The target is a protein kinase A anchor protein nuclear localisation signal domain-containing protein from Helotiales.

Target sequence, possibly a single domain: MTQPLILTLRLDGASEKLLTSLRTRYFPSSRNFLSAHITLFHALPPSNRPLYTSLLTTVTHRENRFTLGLKDPFPLGKKGVALNVSSFKLRKIHEELLAELRGKDVQLTEQDQRRLRPHVTVQNKVGEEEARRTLEEVRRKWGELEGVGEALSLWRSDVEEFSGV

Starting minibinder: MSSSSSVRLIVRPRSRESVSLSGDVTLEELFERGIAKVSDGEYEVRALPPEAIAILEALADRYDVEIIIFLK

The predicted pose of the binder on its target:
Amino acid sequence: MTQPLILTLRLDGASEKLLTSLRTRYFPSSRNFLSAHITLFHALPPSNRPLYTSLLTTVTHRENRFTLGLKDPFPLGKKGVALNVSSFKLRKIHEELLAELRGKDVQLTEQDQRRLRPHVTVQNKVGEEEARRTLEEVRRKWGELEGVGEALSLWRSDVEEFSGV
Amino acid sequence: MSSSSSVRLIVRPRSRESVSLSGDVTLEELFERGIAKVSDGEYEVRALPPEAIAILEALADRYDVEIIIFLK
Repeated sequence: MTQPLILTLRLDGASEKLLTSLRTRYFPSSRNFLSAHITLFHALPPSNRPLYTSLLTTVTHRENRFTLGLKDPFPLGKKGVALNVSSFKLRKIHEELLAELRGKDVQLTEQDQRRLRPHVTVQNKVGEEEARRTLEEVRRKWGELEGVGEALSLWRSDVEEFSGV
Repeated sequence: MSSSSSVRLIVRPRSRESVSLSGDVTLEELFERGIAKVSDGEYEVRALPPEAIAILEALADRYDVEIIIFLK
């Protein structure tokens, strides 16, 4: 059985490195396999891979790299912490991709049909009290930063890493 | 599609020991066409013509492939 595909926005190298260091500190090491990223679609059906590749090529041919805000930390449910991301351009790109996928009758999960709340996950899969402590600590230390959206990426998720969000 | 953004592929084996290819498509063929480059266990692919996409899709059946397409 083939795994679903993940579609993400890749940040510039400096932002990715900085945010990945937060994941190294706070995300349980036995579950932490990914560099920092911004997920646009969590579980695309793998049978439509040529469509996704075509859509990504079209968007990247048209769009310049763009700045985005790396904003206030917030609770990711009860089990983690994420950084809020603000970008008008990213919202437009996500809306276009979603409309194209719907127009081709791609079977999207309920999660992937929702309005995007773009974020970078710093911590997940911990207890609620640990998540609260992490949120307080990150809030004290985190100032607003800017990053650059640099690439769109398509890849297959490991099931262990993919559970829950 | 072949003249657009720069593309980087990361090809990861699905098991620890499956770096070498088997079957009909080889990394050597990708190298000879200038499609792939190997550095530090990663396979970098420059800009994809349409036939390269078909090769990469065939590889996705045997390897975990991350396609990274850069904005301008």

Every structure and every effect on binding described here comes from calculation, not experiment.

What happens with the binder mutations L9I and K72R? L9 has no lasting target contact, while the terminal K72 lies along target residues H61 to R65.

Prediction: Computed binding goes up, and this variant becomes the reference, the design that is mutated next and used for comparison. R72 keeps the backbone pairing with target E63 and R65, trading a hydrogen bond to R62 for another to R65. Binder R14 gains one to target R156. Neither mutation can be credited alone.

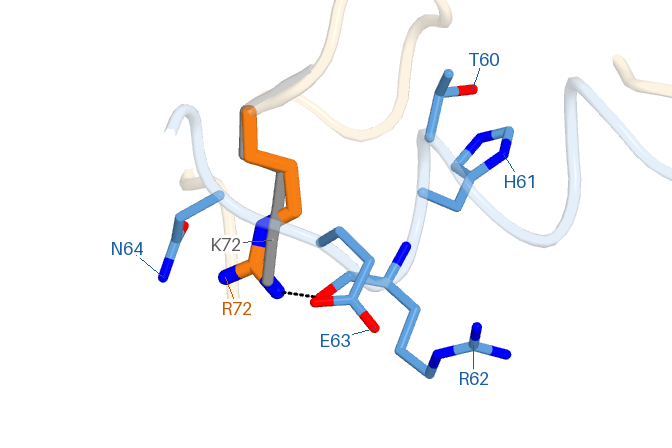
K72R beside target T60 to N64, with the old side chain gray, the new one orange and target residues blue. Here and below, any dashes link polar atoms that lie close in one sampled model; some don't hold up in repeat predictions, and the text doesn't count them.

What about P49E, in a loop without steady target contact, together with R72K, beside target H61 to R65?

Prediction: The pair is predicted to be neutral, so the reference stays. K72 recovers its hydrogen bond to target R62 and keeps the backbone pairing, suggesting that either long, basic side chain serves here.

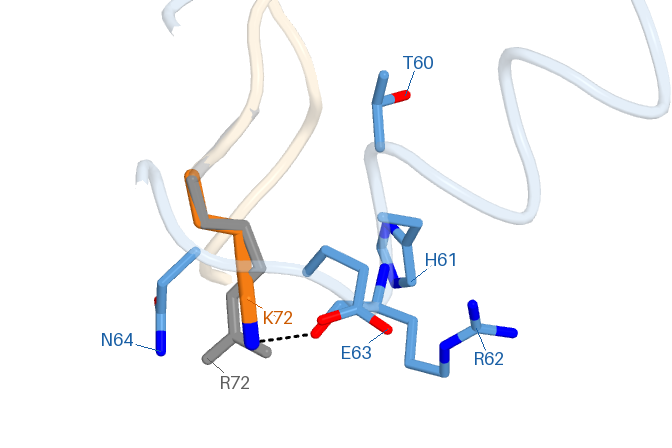
R72K beside target T60 to N64.

How does L56K fare, replacing a leucine in the second helix that rests against target T53?

Prediction: Predicted affinity is much lower. The binder cannot be placed reliably, so new contacts are unknown. A charge may be poorly accommodated where leucine offers nonpolar packing.

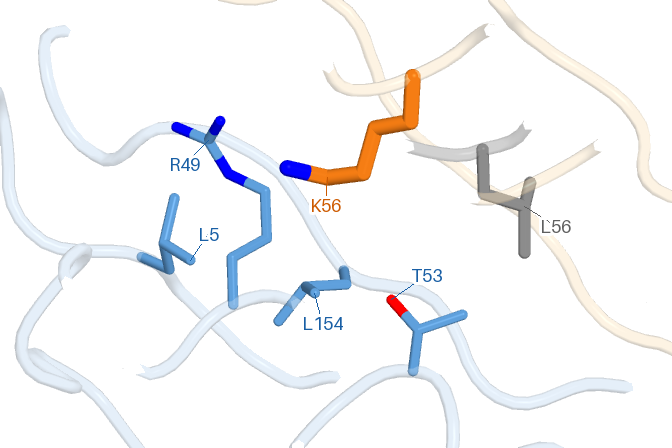
L56K with target L5, R49, T53 and L154.

What does V65R do, where a valine in the fourth strand grazes target L154 and W155?

Prediction: It is strongly disfavored by the calculation, which finds no dependable complex. Arginine may be too large here, or be repelled by nearby target R156.

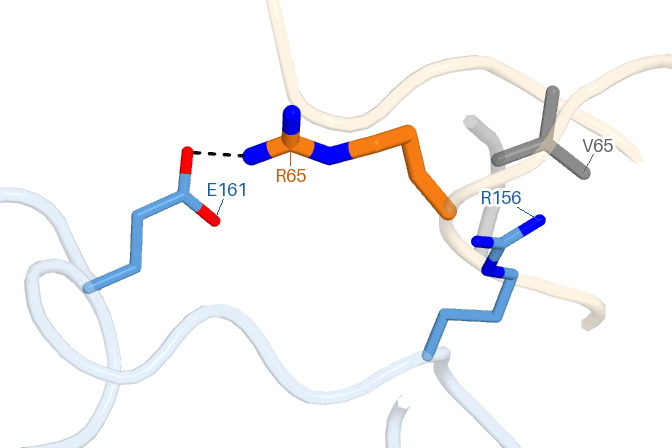
V65R with target R156 and E161.

What if R14E and E66Y come together? Both old residues lie against target W155. R14 also hydrogen-bonds to the target's R156 backbone, while E66 forms a salt bridge with target R10 and a hydrogen bond with S153.

Prediction: Computed binding drops sharply, and the binding mode becomes uncertain. Tyrosine cannot replace the salt bridge, a plausible cause, though R14E may contribute.

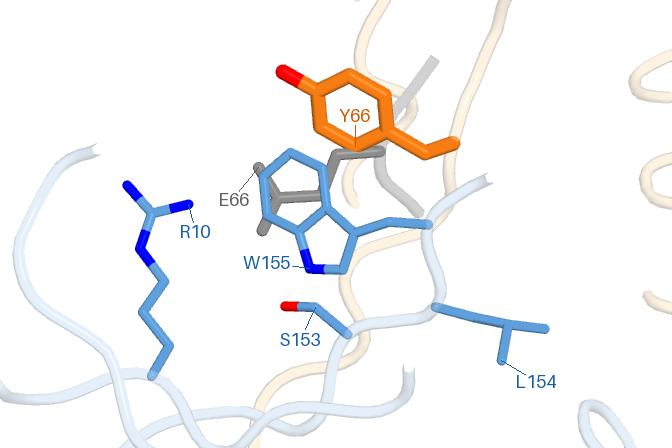
E66Y with target R10, S153, L154 and W155.

And V65D with F70L? V65 sits at the fringe of target L154 and W155, and F70 leans on target A151.

Prediction: Predicted affinity is about unchanged, and neither mutation is kept. D65 brushes target L154, and L70 lightly meets target T60, E150 and A151. The aromatic ring seems dispensable, and position 65 appears to accept a small acid more readily than arginine.

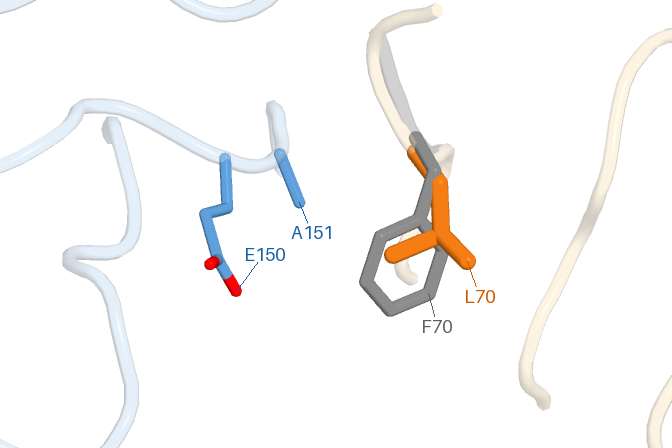
F70L with target E150 and A151.

What follows from R14F and Y63F? R14 contacts target W155 and R156, while Y63 only skims R156.

Prediction: The calculation shows no real preference, so the reference stands. F14 settles against target V159, and the F63 backbone hydrogen-bonds to target R156 as binder A60 loses its own bond there. Gains and losses may cancel.

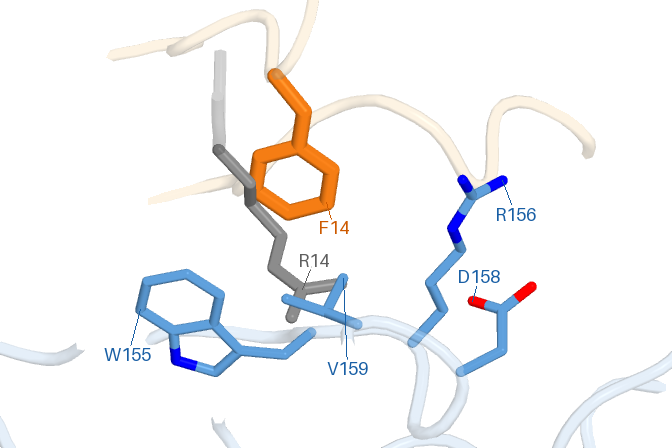
R14F with target W155, R156, D158 and V159.

What does E66L do alone, replacing the glutamate that engages target R10, S153 and W155?

Prediction: It is predicted to be deleterious, with no trustworthy placement of the binder. Leucine offers packing but neither charge nor side-chain hydrogen bonds, which suggests that glutamate's polar contacts matter.

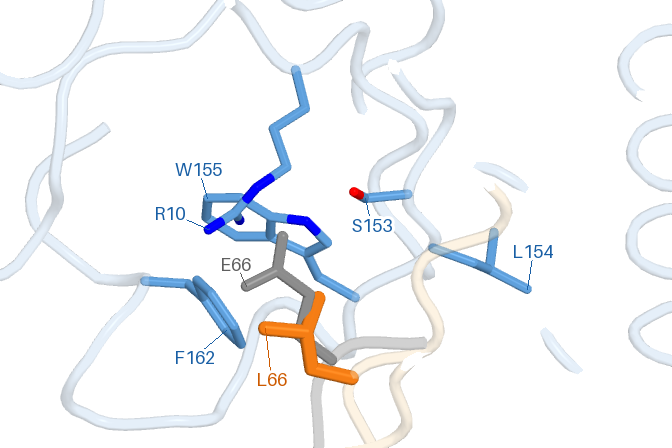
E66L with target R10, S153, L154, W155 and F162.

How do I69L and R72K compare with the reference? I69 sits against target L56, T57 and T60 and pairs with the L152 backbone; R72 follows target H61 to R65.

Prediction: Computed binding holds roughly level, and the pair is not carried forward. L69 makes the same contacts, and K72 again hydrogen-bonds to target R62. Either branched hydrophobic residue seems to suit this face of the target helix.

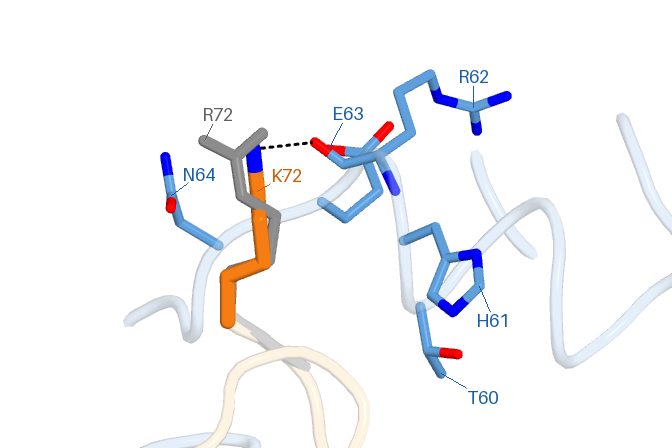
R72K with target T60, H61, R62, E63 and N64.

What is the effect of V7P, at a loop residue touching target H61?

Prediction: Predicted affinity is higher, making this the reference. P7 reaches target T57 as well as H61, and the backbone of binder S5 gains a hydrogen bond to H61. Proline may steady the loop against the target helix.

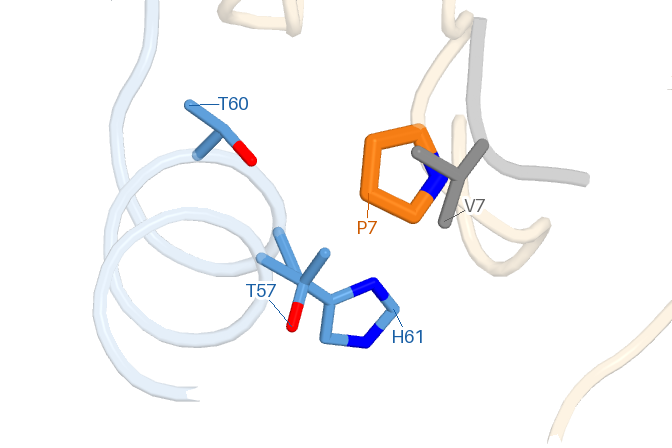
V7P with target T57, T60 and H61.

What about D61P with R72M? Helical D61 makes glancing contact with target R156, and R72 pairs with the backbone of target E63 and R65.

Prediction: Computed binding goes down. P61 has no lasting contact, and M72 loses the packing against target R62 and the pairing with R65. That loss could be responsible, as could proline distorting the helix.

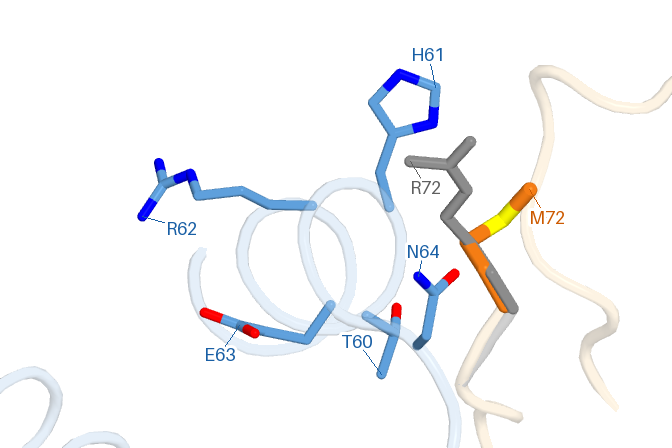
R72M beside target T60 to N64.

How do S5T and I68K fare? The S5 backbone hydrogen-bonds to target H61, and I68 rests on target R10.

Prediction: Together they are predicted to be neutral, leaving the reference in place. T5 keeps the bond, and K68 lies against target R10 and A151. Packing by lysine's long stem may offset its like charge near R10.

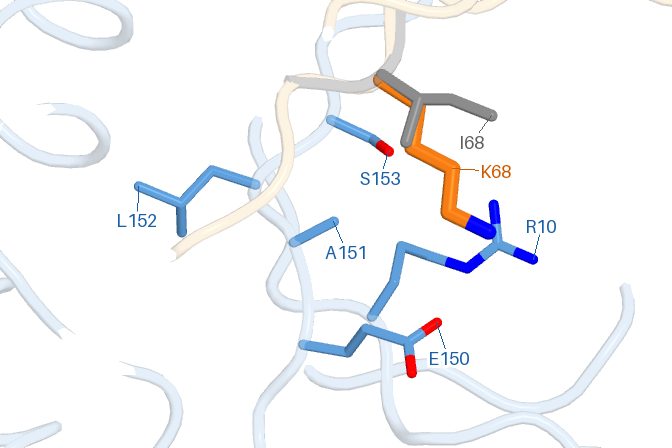
I68K with target R10 and E150 to S153.

What happens with R14E, I67S and L71R? R14 contacts target W155 and R156, and I67 pairs with the target's L154 backbone. L71 nestles among target T60, E63, R65 and F66 and pairs with E150.

Prediction: Predicted affinity is far lower, and the binder shifts position. E14 loses contact, S67 meets target W155, and R71 forms a salt bridge with target E150 but approaches the positive R10. Both backbone pairings vanish, so disrupted strand alignment is a likely cause, though no single mutation can be blamed.

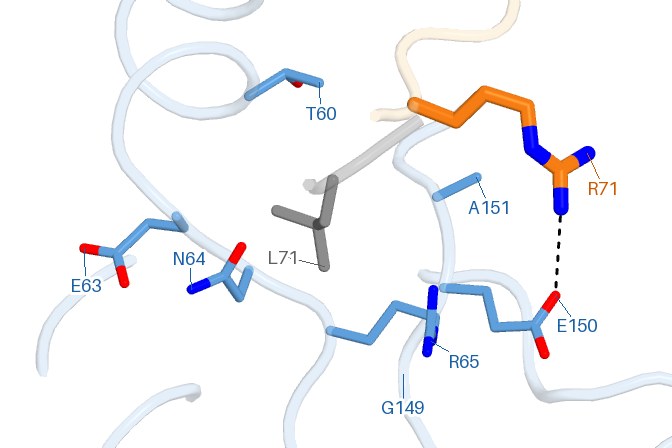
L71R with target T60, E63 to R65 and G149 to A151.

And S5D with A60R? S5 bonds to target H61 through its backbone; A60 does likewise to target R156 and touches R49.

Prediction: The calculation strongly disfavors this variant. D5 loses its hydrogen bond, while R60 retains alanine's contacts. A bulky positive residue beside target R49 and R156 is probably unwelcome, although its effect is not isolated.

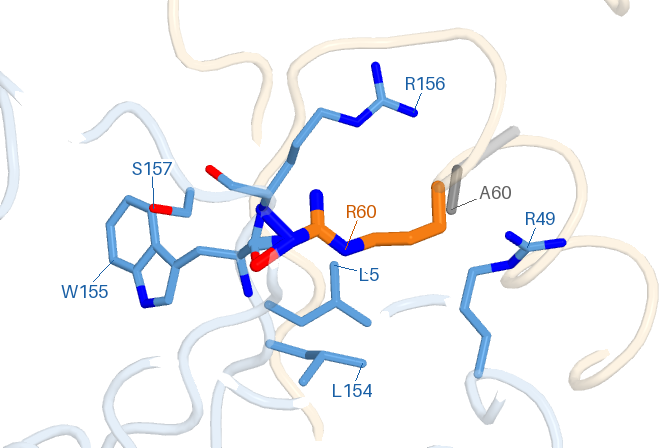
A60R with target L5, R49 and L154 to S157.

What do L56M and E66A do? L56 now only grazes target T53, while E66 engages target R10, S153 and W155.

Prediction: Computed binding falls steeply, and no reliable complex emerges. Losing glutamate's polar contacts would fit the other variants at position 66, but methionine may add to the cost.

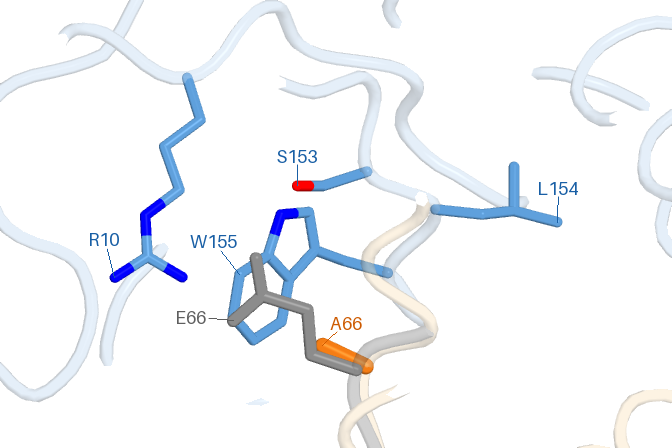
E66A with target R10, S153, L154 and W155.

What comes of E57N and A60G in the second helix? E57 lies against target R49 and P50, and A60 contacts target R49 and R156.

Prediction: The pair is predicted to be beneficial and enters the reference. N57 hydrogen-bonds to target T53, the G60 backbone bonds to both target R49 and R156, and binder D61 gains a salt bridge with R49. Removing alanine's methyl group may make room for this network, though either mutation could drive the gain.

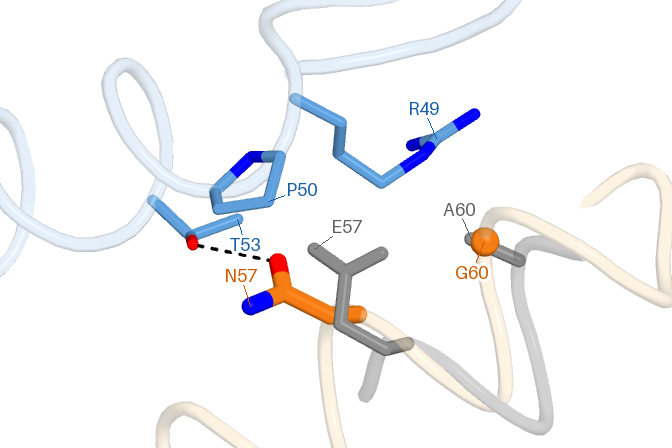
E57N and A60G with target R49, P50 and T53.

What if S5D accompanies E29R and V38L? S5 hydrogen-bonds to target H61; the other two have no persistent target contact.

Prediction: This variant is favored by the calculation and becomes the reference. D5 keeps the backbone bond, R29 and L38 stay out of contact, and binder Y63 gains a backbone hydrogen bond to target R156. The contacts do not reveal which mutation helps, but the result makes A60R the likelier culprit in the earlier S5D variant.

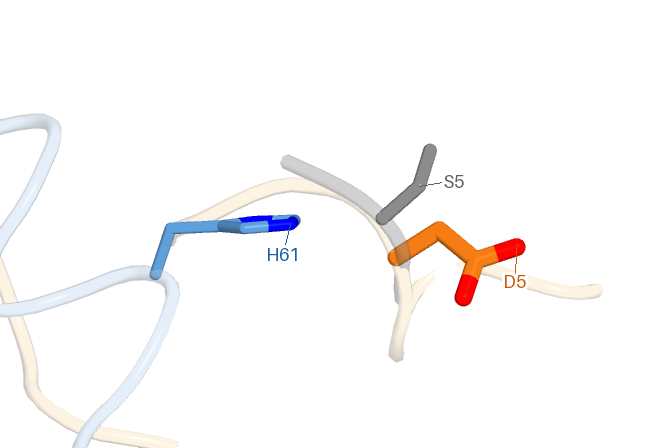
S5D with target H61.

How about S6G, V25P and I53L? Of these residues only I53 has a steady partner, target S54.

Prediction: Predicted affinity is lower. L53 meets target T53 instead, while G6 and P25 stay out of contact. Several contacts appear elsewhere, so the interface offers no clear explanation; proline might strain the binder's first helix.

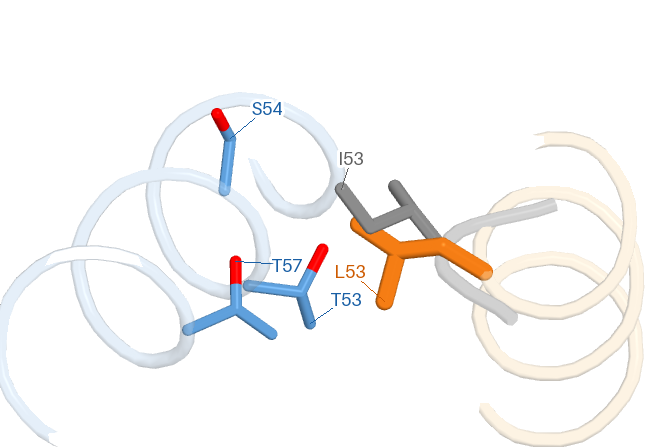
I53L with target T53, S54 and T57.

What do A36S and P49T do? A36 has no regular target contact, and P49 brushes target T57.

Prediction: Computed binding goes down. Neither new residue holds a target contact. Binder R14 gains a salt bridge with target E161, but binder G60 and D61 lose their backbone bonds to target R156, hinting at an indirect effect on how the second helix sits.

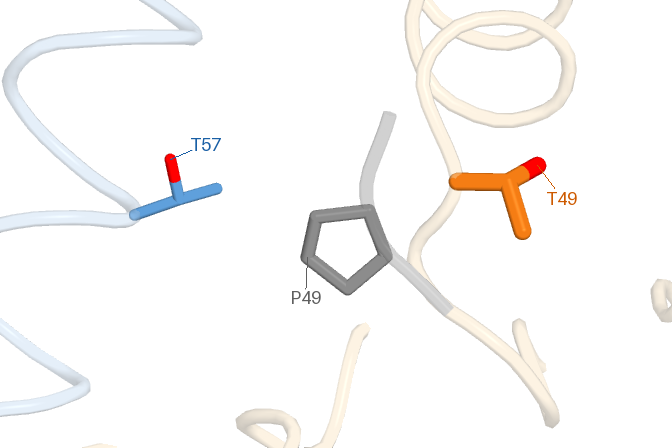
P49T with target T57.

Which design comes out best overall?

The variant carrying S5D, V7P, L9I, E29R, V38L, E57N, A60G and K72R has much higher predicted affinity than the start, and its interface is modelled with confidence.

Its sequence: MSSSDSPRIIVRPRSRESVSLSGDVTLERLFERGIAKLSDGEYEVRALPPEAIAILNALGDRYDVEIIIFLR

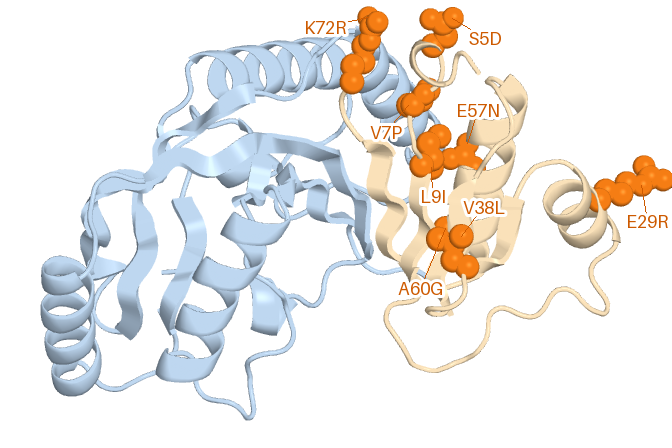
The whole final complex, with the target pale blue, the binder pale orange and side chains that differ from the start as orange spheres.

What does this target want from a binder?

The predictions favor a strand and tail that pair with the target's backbone: binder I67, I69 and L71 with target L154, L152 and E150, and binder position 72 with target E63 and R65. Along this stretch they favor glutamate at 66 for target R10 and S153, isoleucine or leucine at 69, probably leucine at 71, and arginine or lysine at 72.

On the flanks, they favor proline at binder position 7 against target T57 and H61, and binder N57 and G60 together, with D61 forming a salt bridge to target R49. Binder positions 5, 63, 68 and 70 appear more forgiving.

The calculations argue against replacing binder E66 and against lysine at 56 or arginine at 65. On evidence from combined mutations only, they also discourage arginine at 60 or 71, glutamate at 14, serine at 67, methionine at 72 and new prolines in the helices.